# Swapping residues in an antibody against YaaA

The target was the S4 domain-containing protein YaaA: MIIIKYFTIVGDCITLGQFLKEESIVSSGGQAKFYLQDNPVTLNGALENRRGKKIRVGDHLLVDGQEYEFRRED

The starting antibody Fv, numbered sequentially along each chain: VH: EVQLLESGGGLEQPGGSLRLSCVVSGFTFSKYMMNWVRQAPGKGLEWVAIIYPGGKYTYHADSVKGRFTISRDDSKNTLFLQMNNLRAEDTAVYYCTTYDPSLRGGPLAFWGQGTLVTVSS VL: DIVMTQSPLSLPVSPGEPASISCRSTQSLSTSYISRLDWYLQKPGQSPQLLIYLASNRASGVPDRFSGSGSGTYFTLKISRVEAEDFGVYYCVQNLGFLPTFGQGTKLEIK

Co-folded model of the target and the binder:
């Protein structure tokens, strides 16, 4: 059973590295690069390893089996 | 030029086994989540199973859990479905399908032509 | 589980006429401005092909006579003028969590 977590994007987008920091999965951008090399992260159905990749509302992200949905700040 | 080519379908008795294969080209197979979806004759579509890149995470529909096992061999660009303890209700065309990651939301955009599995006495 | 219900199940149409197919879900498919509802066409003897994703975005190569709309639990696919290549079975699909649920299909057939 997959449980979906919701994340609110402030502004137009968030980078994958910034997202990993905001979720406390990593503590820095350098750790984000290392994390993405060793742990499966998929964006819209395929692996994404670029910490600078922009994520927008409507994208579908999986981090090590955890699904994330993105919504806009009101 | 994306191609998904299923094989391994055929006629089997209840309680029997089959192994389906799906050979993939046109993208880096090892990066993709992969799915099986089936369609019983004259019926709608039913999701069967998903496998994540690396193969650590797999999920199966309740109707096949414990009987079917999705797997992958990234060195051969091949997705598998091992089907054990087959039942008449497993009779269907089985599709290999995956996402176009350039599309927001991850819809299932690429589909094979399907392979027919018939389970009857 | 999310149940997807299509209406009508059969839709006879003459070429040149408009067509409209509806889809309801037992739970909202929408958050913010995004609705996770996709539409597929399965032509006779073929595998499904993606038409519309996220309720209203046309997939590549899909003519602009196809349009999707709706939000929450109710969605509509419209064809402004049906052409010969449009006949087949249309499916709506919820895509909330990579575990899709399909509607039962609407057969668009020659009147």
């Amino acid at each position: 059973m997959i449980i979906i977590k919701y994340f609110t994007i402030v502004g137009d987008c968030i980078t994958l590295g910034q997202f990993l920091k905001e979720e406390s999965i990593v503590s820095s951008g350098g750790q984000a690069k290392f994390y993405l090399q060793d742990n499966p992260v998929t964006l819209n159905g395929a692996l994404e390893n670029r910490r600078g990749k922009k994520i927008r509302v409507g994208d579908h992200l999986l981090v090590d089996g955890q699904e994330y949905e993105f919504r806009r700040e009101d | 030029e994306v191609q998904l080519l299923e094989s391994g379908g055929g006629l089997e008795q209840p309680g029997g086994s089959l192994r389906l294969s799906c050979v993939v080209s046109g993208f880096t197979f090892s990066k993709y989540m992969m799915n099986w979806v089936r369609q019983a004759p004259g019926k709608g579509l039913e999701w069967v199973a998903i496998i994540y890149p690396g193969g650590k995470y797999t999920y199966h529909a309740d109707s096949v859990k414990g009987r079917f096992t999705i797997s992958r061999d990234d060195s051969k660009n091949t997705l598998f479905l091992q089907m054990n303890n087959l039942r008449a209700e497993d009779t269907a065309v089985y599709y290999c399908t995956t996402y176009d990651p350039s599309l927001r939301g991850g819809p299932l955009a690429f589909w094979g032509q399907g392979t027919l599995v018939t389970v009857s006495s | 589980d999310i149940v997807m219900t299509q209406s009508p199940l059969s839709l006879p149409v003459s070429p040149g006429e408009p067509a409209s197919i509806s889809c309801r879900s037992t739970q909202s498919l929408s958050t913010s401005y995004i609705s996770r509802l996709d539409w597929y066409l399965q032509k006779p003897g073929q595998s499904p092909q993606l038409l519309i994703y996220l309720a209203s975005n046309r997939a590549s190569g899909v003519p602009d006579r196809f349009s999707g709309s709706g939000s929450g639990t109710y969605f509509t696919l419209k064809i402004s003028r049906v052409e010969a290549e449009d006949f087949g079975v249309y499916y709506c699909v919820q895509n909330l969590g990579f575990l899709p649920t399909f509607g039962q299909g609407t057969k668009l057939e020659i009147k």

All structures and binding effects described here came from a structure prediction model, and none was measured in a lab.

## Round 1: heavy Gly106→Leu

Here's the takeaway for heavy Gly106→Leu: predicted binding improved. The glycine, in CDR-H3, had only grazed target Asn44, whereas leucine rested against both Asn44 and His60. Filling that space with a nonpolar side chain probably outweighed the loss of nearby backbone hydrogen bonds to target His60. This variant became the working design.

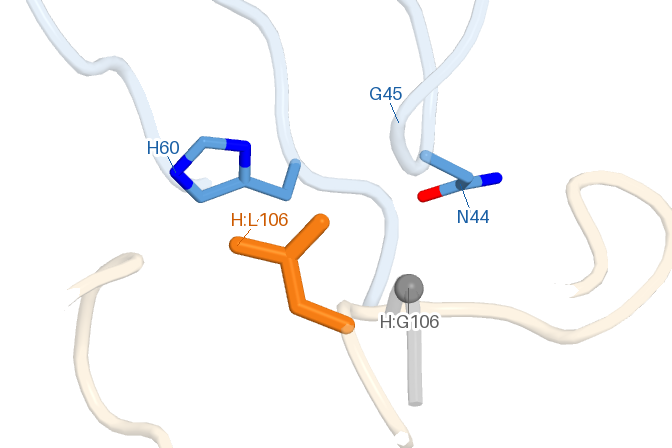
Heavy Gly106→Leu, with the old side chain in gray, the new one in orange, and target Asn44, Gly45 and His60 in blue. Dashes in these pictures mark polar contacts in a single prediction; the discussion ignores those that don't recur across predictions.

## Round 2: heavy Tyr52→Phe, heavy Leu103→Gly and light Ser32→Pro

In the variant with heavy Tyr52→Phe, heavy Leu103→Gly and light Ser32→Pro, the predicted interaction was greatly weakened. Heavy Tyr52 had lain against target Leu62 and Gly65, and heavy Leu103 had brushed target Asn44. Light Ser32 had touched target Arg71 and hydrogen-bonded to the backbone of Arg72, a bond proline is poorly equipped to make. The model could not place the variant reliably, and no single swap could be blamed. All were dropped.

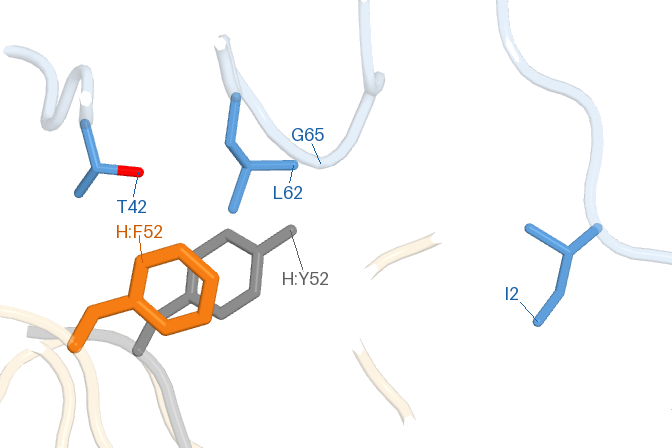
Heavy Tyr52→Phe near target Ile2, Thr42, Leu62 and Gly65.

## Round 3: light Leu99→Pro

The modelled interaction between the target and the light Leu99→Pro variant suffered badly. Neither residue made steady target contact from this CDR-L3 position. The losses appeared elsewhere, including the salt bridge from heavy Lys56 to target Asp64 and the packing of heavy Tyr57 against that aspartate. Proline restricts the backbone, so it may have disturbed neighboring loops. Leucine stayed.

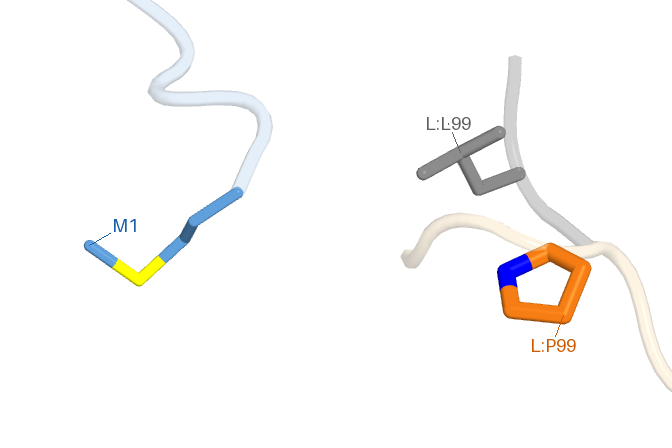
Light Leu99→Pro near target Met1.

## Round 4: heavy Asp100→Ser, heavy Leu106→His and light Ser32→Glu

For heavy Asp100→Ser, heavy Leu106→His and light Ser32→Glu, the takeaway was a steep fall in predicted binding. Heavy position 100 still only skimmed target Asn44, and the histidine kept leucine's contacts with target Asn44 and His60. Light Glu32, however, gave up serine's hold on target Arg71 and Arg72 and sat close to target Asp74. Repulsion between those negative charges may have contributed, though heavy Gly105 also lost its hydrogen bond to target Asn44. None of the swaps was kept.

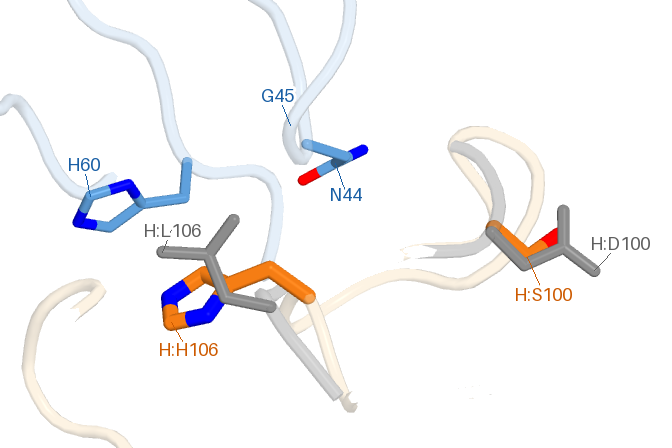
Heavy Leu106→His and Asp100→Ser beside target Asn44, Gly45 and His60.

## Round 5: light Ile34→Val

In the light Ile34→Val variant, the predicted interaction was preserved. Valine covered target Val57 and Gly58 as isoleucine had, and neighboring light Tyr33 picked up a contact with target Val57. Either branched, nonpolar side chain seemed to suit this patch. With no clear gain, the working design kept isoleucine.

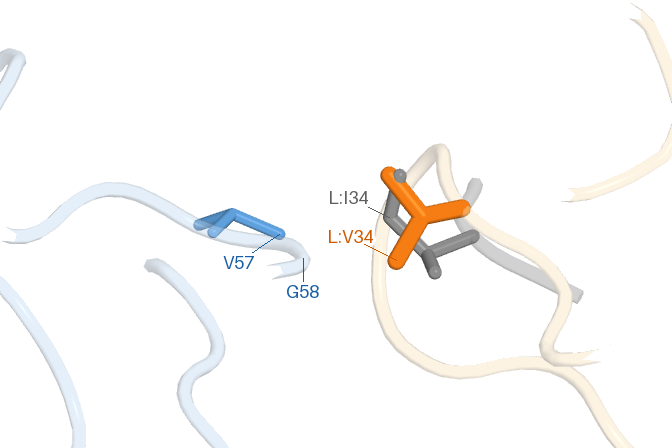
Light Ile34→Val beside target Val57 and Gly58.

## Round 6: heavy Tyr52→Phe

The computed interaction between the target and the heavy Tyr52→Phe variant was essentially unaffected. Removing the hydroxyl from this CDR-H2 residue cost the contact with target Gly65, but the ring still leaned on target Leu62. The hydroxyl therefore looked dispensable, and this swap alone could not account for round 2. Tyrosine remained in the working design.

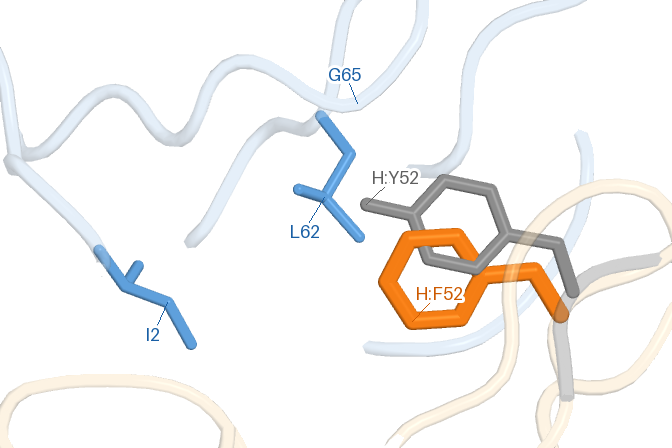
Heavy Tyr52→Phe with target Ile2, Leu62 and Gly65.

## Round 7: heavy Lys31→Arg, heavy Gly105→Leu and light Leu99→Phe

The takeaway for heavy Lys31→Arg, heavy Gly105→Leu and light Leu99→Phe: predicted binding deteriorated sharply. Heavy Arg31 kept lysine's contacts with target Leu47 and added a hydrogen bond to its backbone, while light Phe99 reached target Ile2. Heavy Leu105 pressed against target Gly58 and His60 but lost glycine's backbone-to-backbone bond with Gly58. A side chain may crowd that close approach, although this round did not isolate it. Despite the new contacts, the set was discarded.

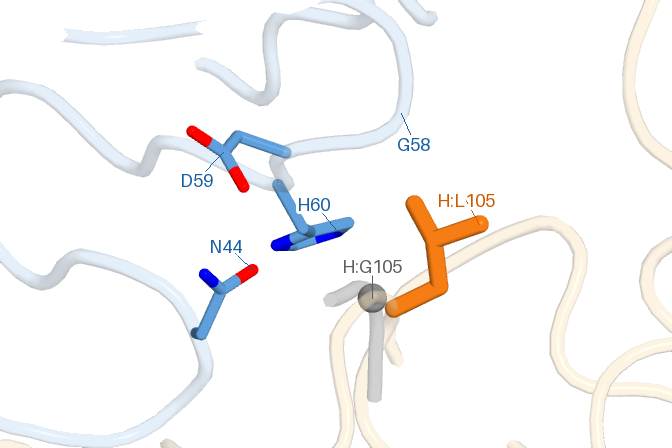
Heavy Gly105→Leu among target Asn44, Gly58, Asp59 and His60.

## Round 8: light Asn95→Arg

In the light Asn95→Arg variant, the modelled interaction was about as strong as before. The asparagine had been just within reach of target Glu69, but arginine found no lasting partner despite its opposite charge. Light Arg36 also let go of target Gly58, with no evident net cost. The working design did not change.

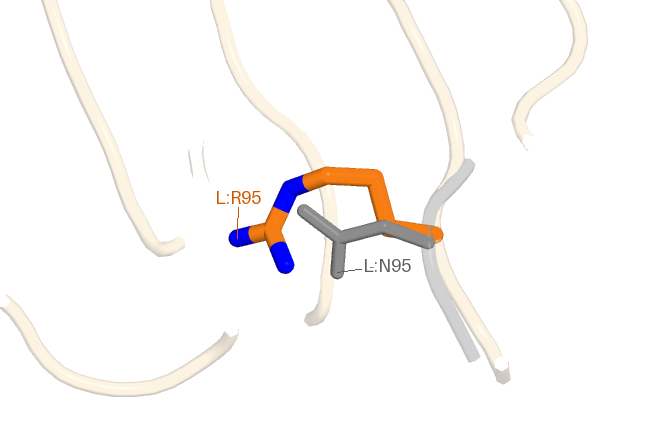
Light Asn95→Arg, with no target residue close enough to be drawn.

## Round 9: heavy Pro53→His, Tyr57→Trp and Leu106→Ile

The predicted interaction between the target and the heavy Pro53→His, Tyr57→Trp and Leu106→Ile variant suffered greatly. Heavy His53 traded proline's packing against target Thr42 for a hydrogen bond. Heavy Trp57 still touched target Asp64 but lost tyrosine's hydrogen bonds to it, and heavy Ile106 no longer reached target His60. The antibody shifted on the target, and the salt bridge from heavy Lys56 to target Asp64 broke. With the losses so spread out, no one swap stood out, and all were dropped.

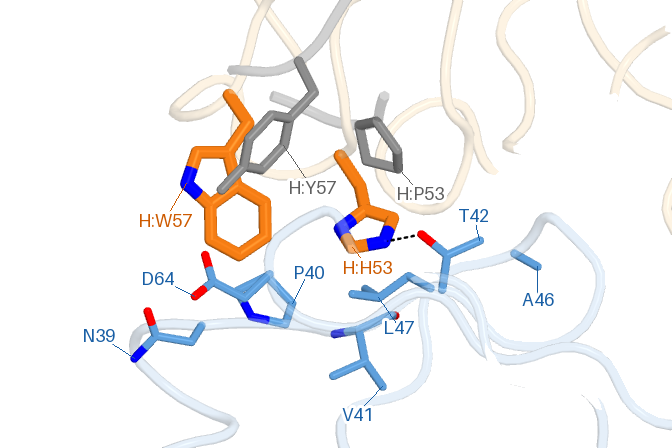
Heavy Pro53→His and Tyr57→Trp near target Thr42, Leu47 and Asp64.

## Round 10: heavy Lys31→Arg, heavy Tyr57→Glu and light Ser32→Asn

With heavy Lys31→Arg, heavy Tyr57→Glu and light Ser32→Asn, the takeaway was much poorer predicted binding. No dependable complex emerged, so only the old contacts offered clues. The swaps replaced residues that had held target Leu47, Asp64 and Arg72, respectively. A glutamate beside target Asp64 would put like charges where tyrosine had formed hydrogen bonds, making it one plausible cause. The working design stood.

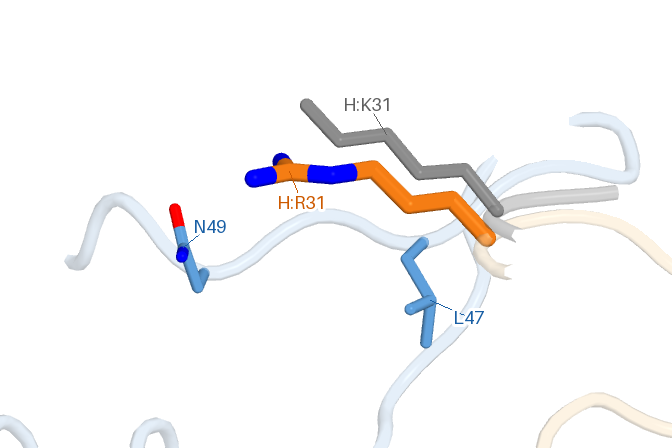
Heavy Lys31→Arg near target Leu47 and Asn49, with the variant laid onto the earlier design's pose.

## Round 11: heavy Leu106→Lys

In the heavy Leu106→Lys variant, the predicted interaction was severely weakened. Lysine touched target Asn44 and His60 just as leucine had, while light Phe98 lost a backbone hydrogen bond to target Glu67. Reaching the same residues was evidently not enough. The likely problem was a charge without a salt-bridge partner in a spot that suited a nonpolar group. Leucine was retained.

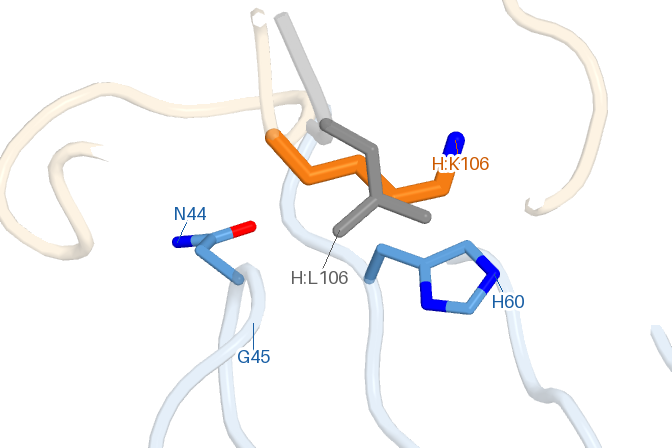
Heavy Leu106→Lys beside target Asn44, Gly45 and His60.

## Round 12: heavy Pro53→Ile

The modelled interaction between the target and the heavy Pro53→Ile variant was largely unaffected. Isoleucine kept proline's contacts with target Thr42 and Leu47 and extended to Pro40. Meanwhile, heavy Tyr57 lost part of its grip on target Asp64, so gain and loss may have canceled. Proline stayed in the working design.

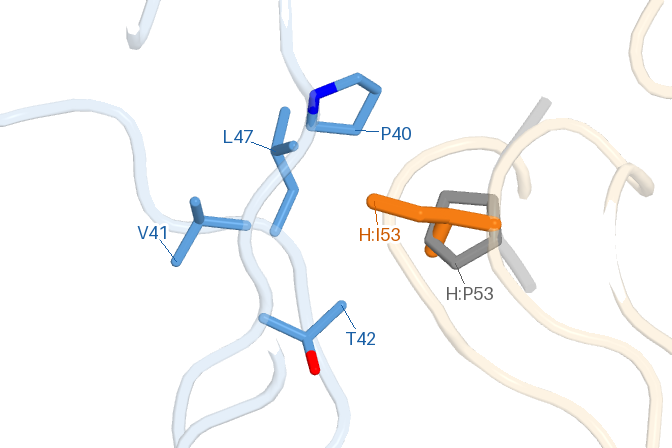
Heavy Pro53→Ile with target Pro40, Val41, Thr42 and Leu47.

## Round 13: heavy Lys31→Gly, Tyr59→Phe and Tyr99→His

Here's the takeaway for heavy Lys31→Gly, Tyr59→Phe and Tyr99→His: predicted binding dropped a long way. Heavy Gly31 kept the backbone hydrogen bond to target Leu47 but had no side chain to lay against it. Heavy Phe59 and His99 maintained the old contacts with target Ile2 and Gly45, respectively. Farther off, heavy Lys56 lost its salt bridge to target Asp64 and light Phe98 its bond to target Glu67. Any of the swaps could have contributed, and none was kept.

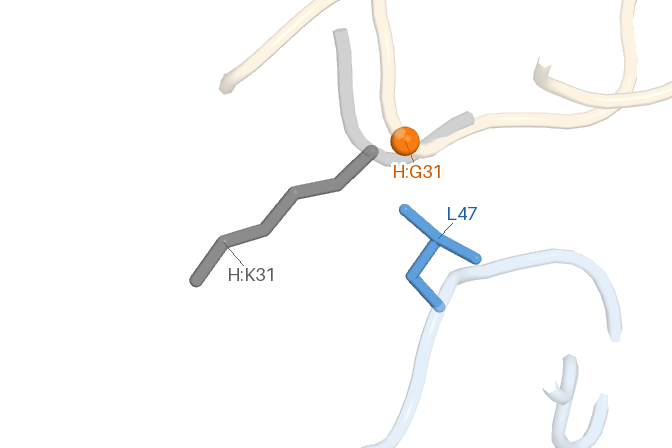
Heavy Lys31→Gly beside target Leu47.

## Round 14: heavy Asp100→Gln, heavy Arg104→Pro and light Tyr33→Asp

In the variant with heavy Asp100→Gln, heavy Arg104→Pro and light Tyr33→Asp, the predicted interaction was strengthened. Light Tyr33 had scarcely met target Arg72, whereas aspartate formed a salt bridge with it. Heavy Gln100 made no steady target contact, and heavy Pro104 gave up arginine's contacts with target Val57 and Gly58 for only glancing ones. The new charge pair was an appealing explanation, but proline may also have steadied CDR-H3, and the effects were not separated. All three swaps entered the working design.

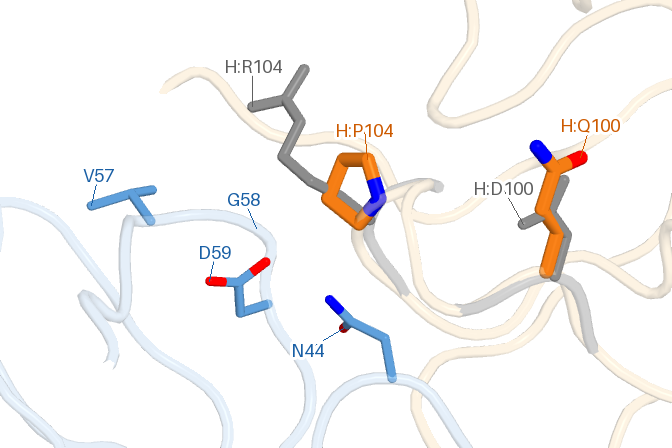
Heavy Arg104→Pro and Asp100→Gln near target Asn44, Val57, Gly58 and Asp59.

## Round 15: heavy Tyr32→Leu, heavy Gly105→Val and light Phe98→Glu

The predicted interaction between the target and the variant with heavy Tyr32→Leu, heavy Gly105→Val and light Phe98→Glu suffered heavily. The model settled on no trustworthy arrangement. Heavy Tyr32 had covered target Ala46, heavy Gly105 had hydrogen-bonded to target Asn44 and Gly58, and light Phe98 had rested on target Ile2 and Glu67. Crowding by valine or repulsion between the glutamates could each have played a part. The swaps were set aside.

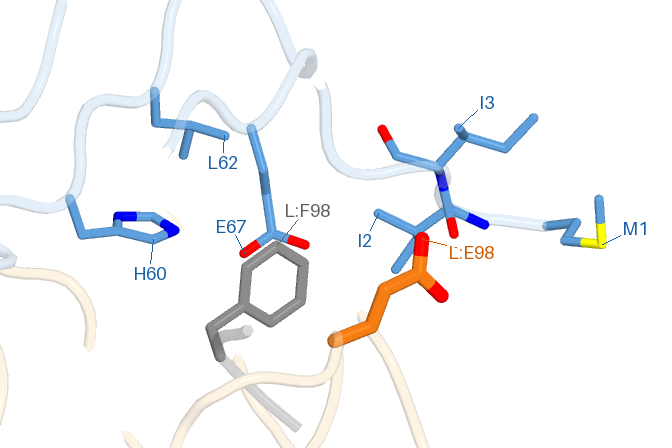
Light Phe98→Glu near target Ile2, His60, Leu62 and Glu67, with the variant laid onto the earlier design's pose.

## Round 16: heavy Tyr52→Phe, light Thr31→Val and light Gly97→Ser

For heavy Tyr52→Phe, light Thr31→Val and light Gly97→Ser, the takeaway was better predicted binding. Heavy Phe52 stayed against target Leu62. Light Val31 kept threonine's contacts with target Tyr6 and Arg71, now with a nonpolar side chain. Light Ser97 hydrogen-bonded to target Glu67, which glycine had hardly reached, and light Phe98 gained contact with target Leu62. Since the heavy swap had been neutral in round 6, the light swaps were the likelier source of the gain. All three joined the working design.

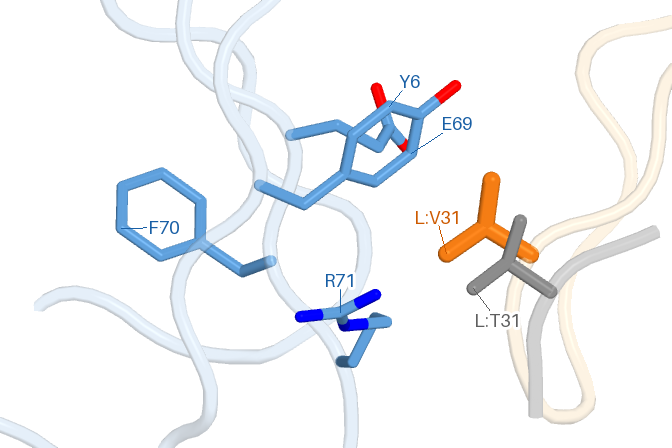
Light Thr31→Val with target Tyr6, Glu69, Phe70 and Arg71.

## Round 17: heavy Leu103→His, light Ser32→Glu and light Arg36→Val

In the variant with heavy Leu103→His, light Ser32→Glu and light Arg36→Val, the predicted interaction was drastically weakened. The binding position became too uncertain to read. Heavy Leu103 had been marginal, but light Ser32 had held target Arg72. Light Arg36 had formed a salt bridge with target Glu69 and hydrogen bonds to the backbone of Gly58 and Asp59, which a valine side chain cannot do. That loss probably contributed, though it was not tested alone. The working design was left as it was.

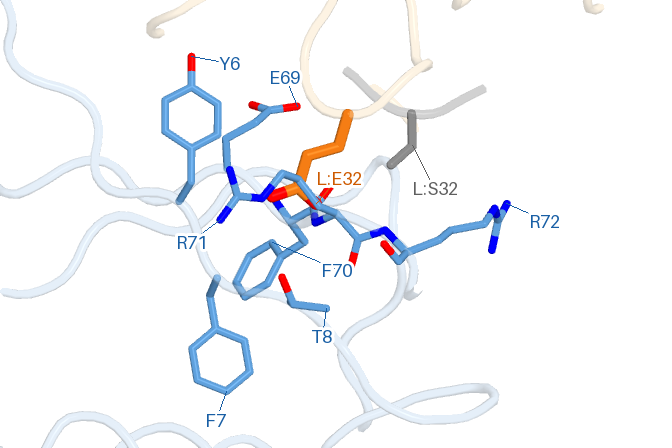
Light Ser32→Glu near target Tyr6, Glu69, Arg71 and Arg72, with the variant laid onto the earlier design's pose.

## The resulting design

The best design overall came from round 16. It carried heavy Tyr52→Phe, Asp100→Gln, Arg104→Pro and Gly106→Leu, along with light Thr31→Val, Tyr33→Asp and Gly97→Ser. Its predicted binding was far better than the starting antibody's, and its interface was modelled with confidence.

Its sequence: VH: EVQLLESGGGLEQPGGSLRLSCVVSGFTFSKYMMNWVRQAPGKGLEWVAIIFPGGKYTYHADSVKGRFTISRDDSKNTLFLQMNNLRAEDTAVYYCTTYQPSLPGLPLAFWGQGTLVTVSS VL: DIVMTQSPLSLPVSPGEPASISCRSTQSLSVSDISRLDWYLQKPGQSPQLLIYLASNRASGVPDRFSGSGSGTYFTLKISRVEAEDFGVYYCVQNLSFLPTFGQGTKLEIK

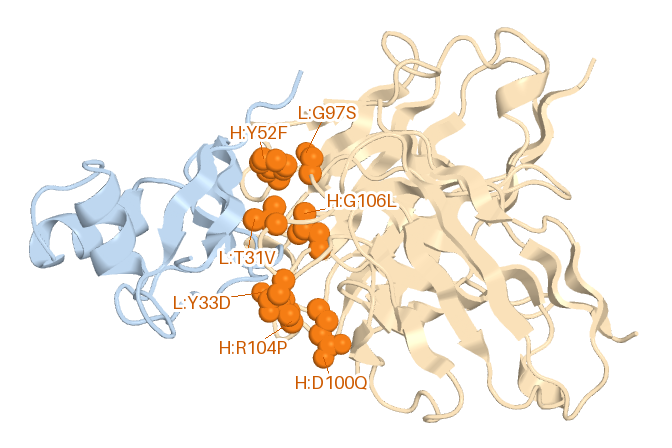
The whole final complex, with the target in pale blue, the binder in pale orange and side chains that differ from the start as orange spheres.

## What the predictions favor against YaaA

The predictions favored nonpolar side chains across the middle of the site. The clearest case was leucine at heavy 106, against target Asn44 and His60, where it beat both glycine and lysine. Heavy Met33, heavy Phe52 and light Phe98 gathered around target Leu62. Heavy 53 accepted proline or isoleucine against target Thr42 and Leu47, and light 34 accepted isoleucine or valine against target Val57 and Gly58.

The target's charged residues were best met with complementary partners: heavy Lys56 and Tyr57 for Asp64, light Arg36 for Glu69, light Asp33 for Arg72, and light Ser97 for Glu67. The last two arrived with other swaps, so their individual worth remained uncertain. Backbone hydrogen bonds completed the interface, with heavy Lys31, Met33 and Gly105 pairing with target Leu47, Gly45 and Gly58, respectively.

The predictions argued most directly against lysine at heavy 106 and proline at light 99. They also suggested caution about placing acidic side chains beside the target's own, and about replacing heavy Gly105, heavy Tyr57 or light Ser32. Every variant that replaced one of those residues was predicted to bind far worse, though each carried other swaps too.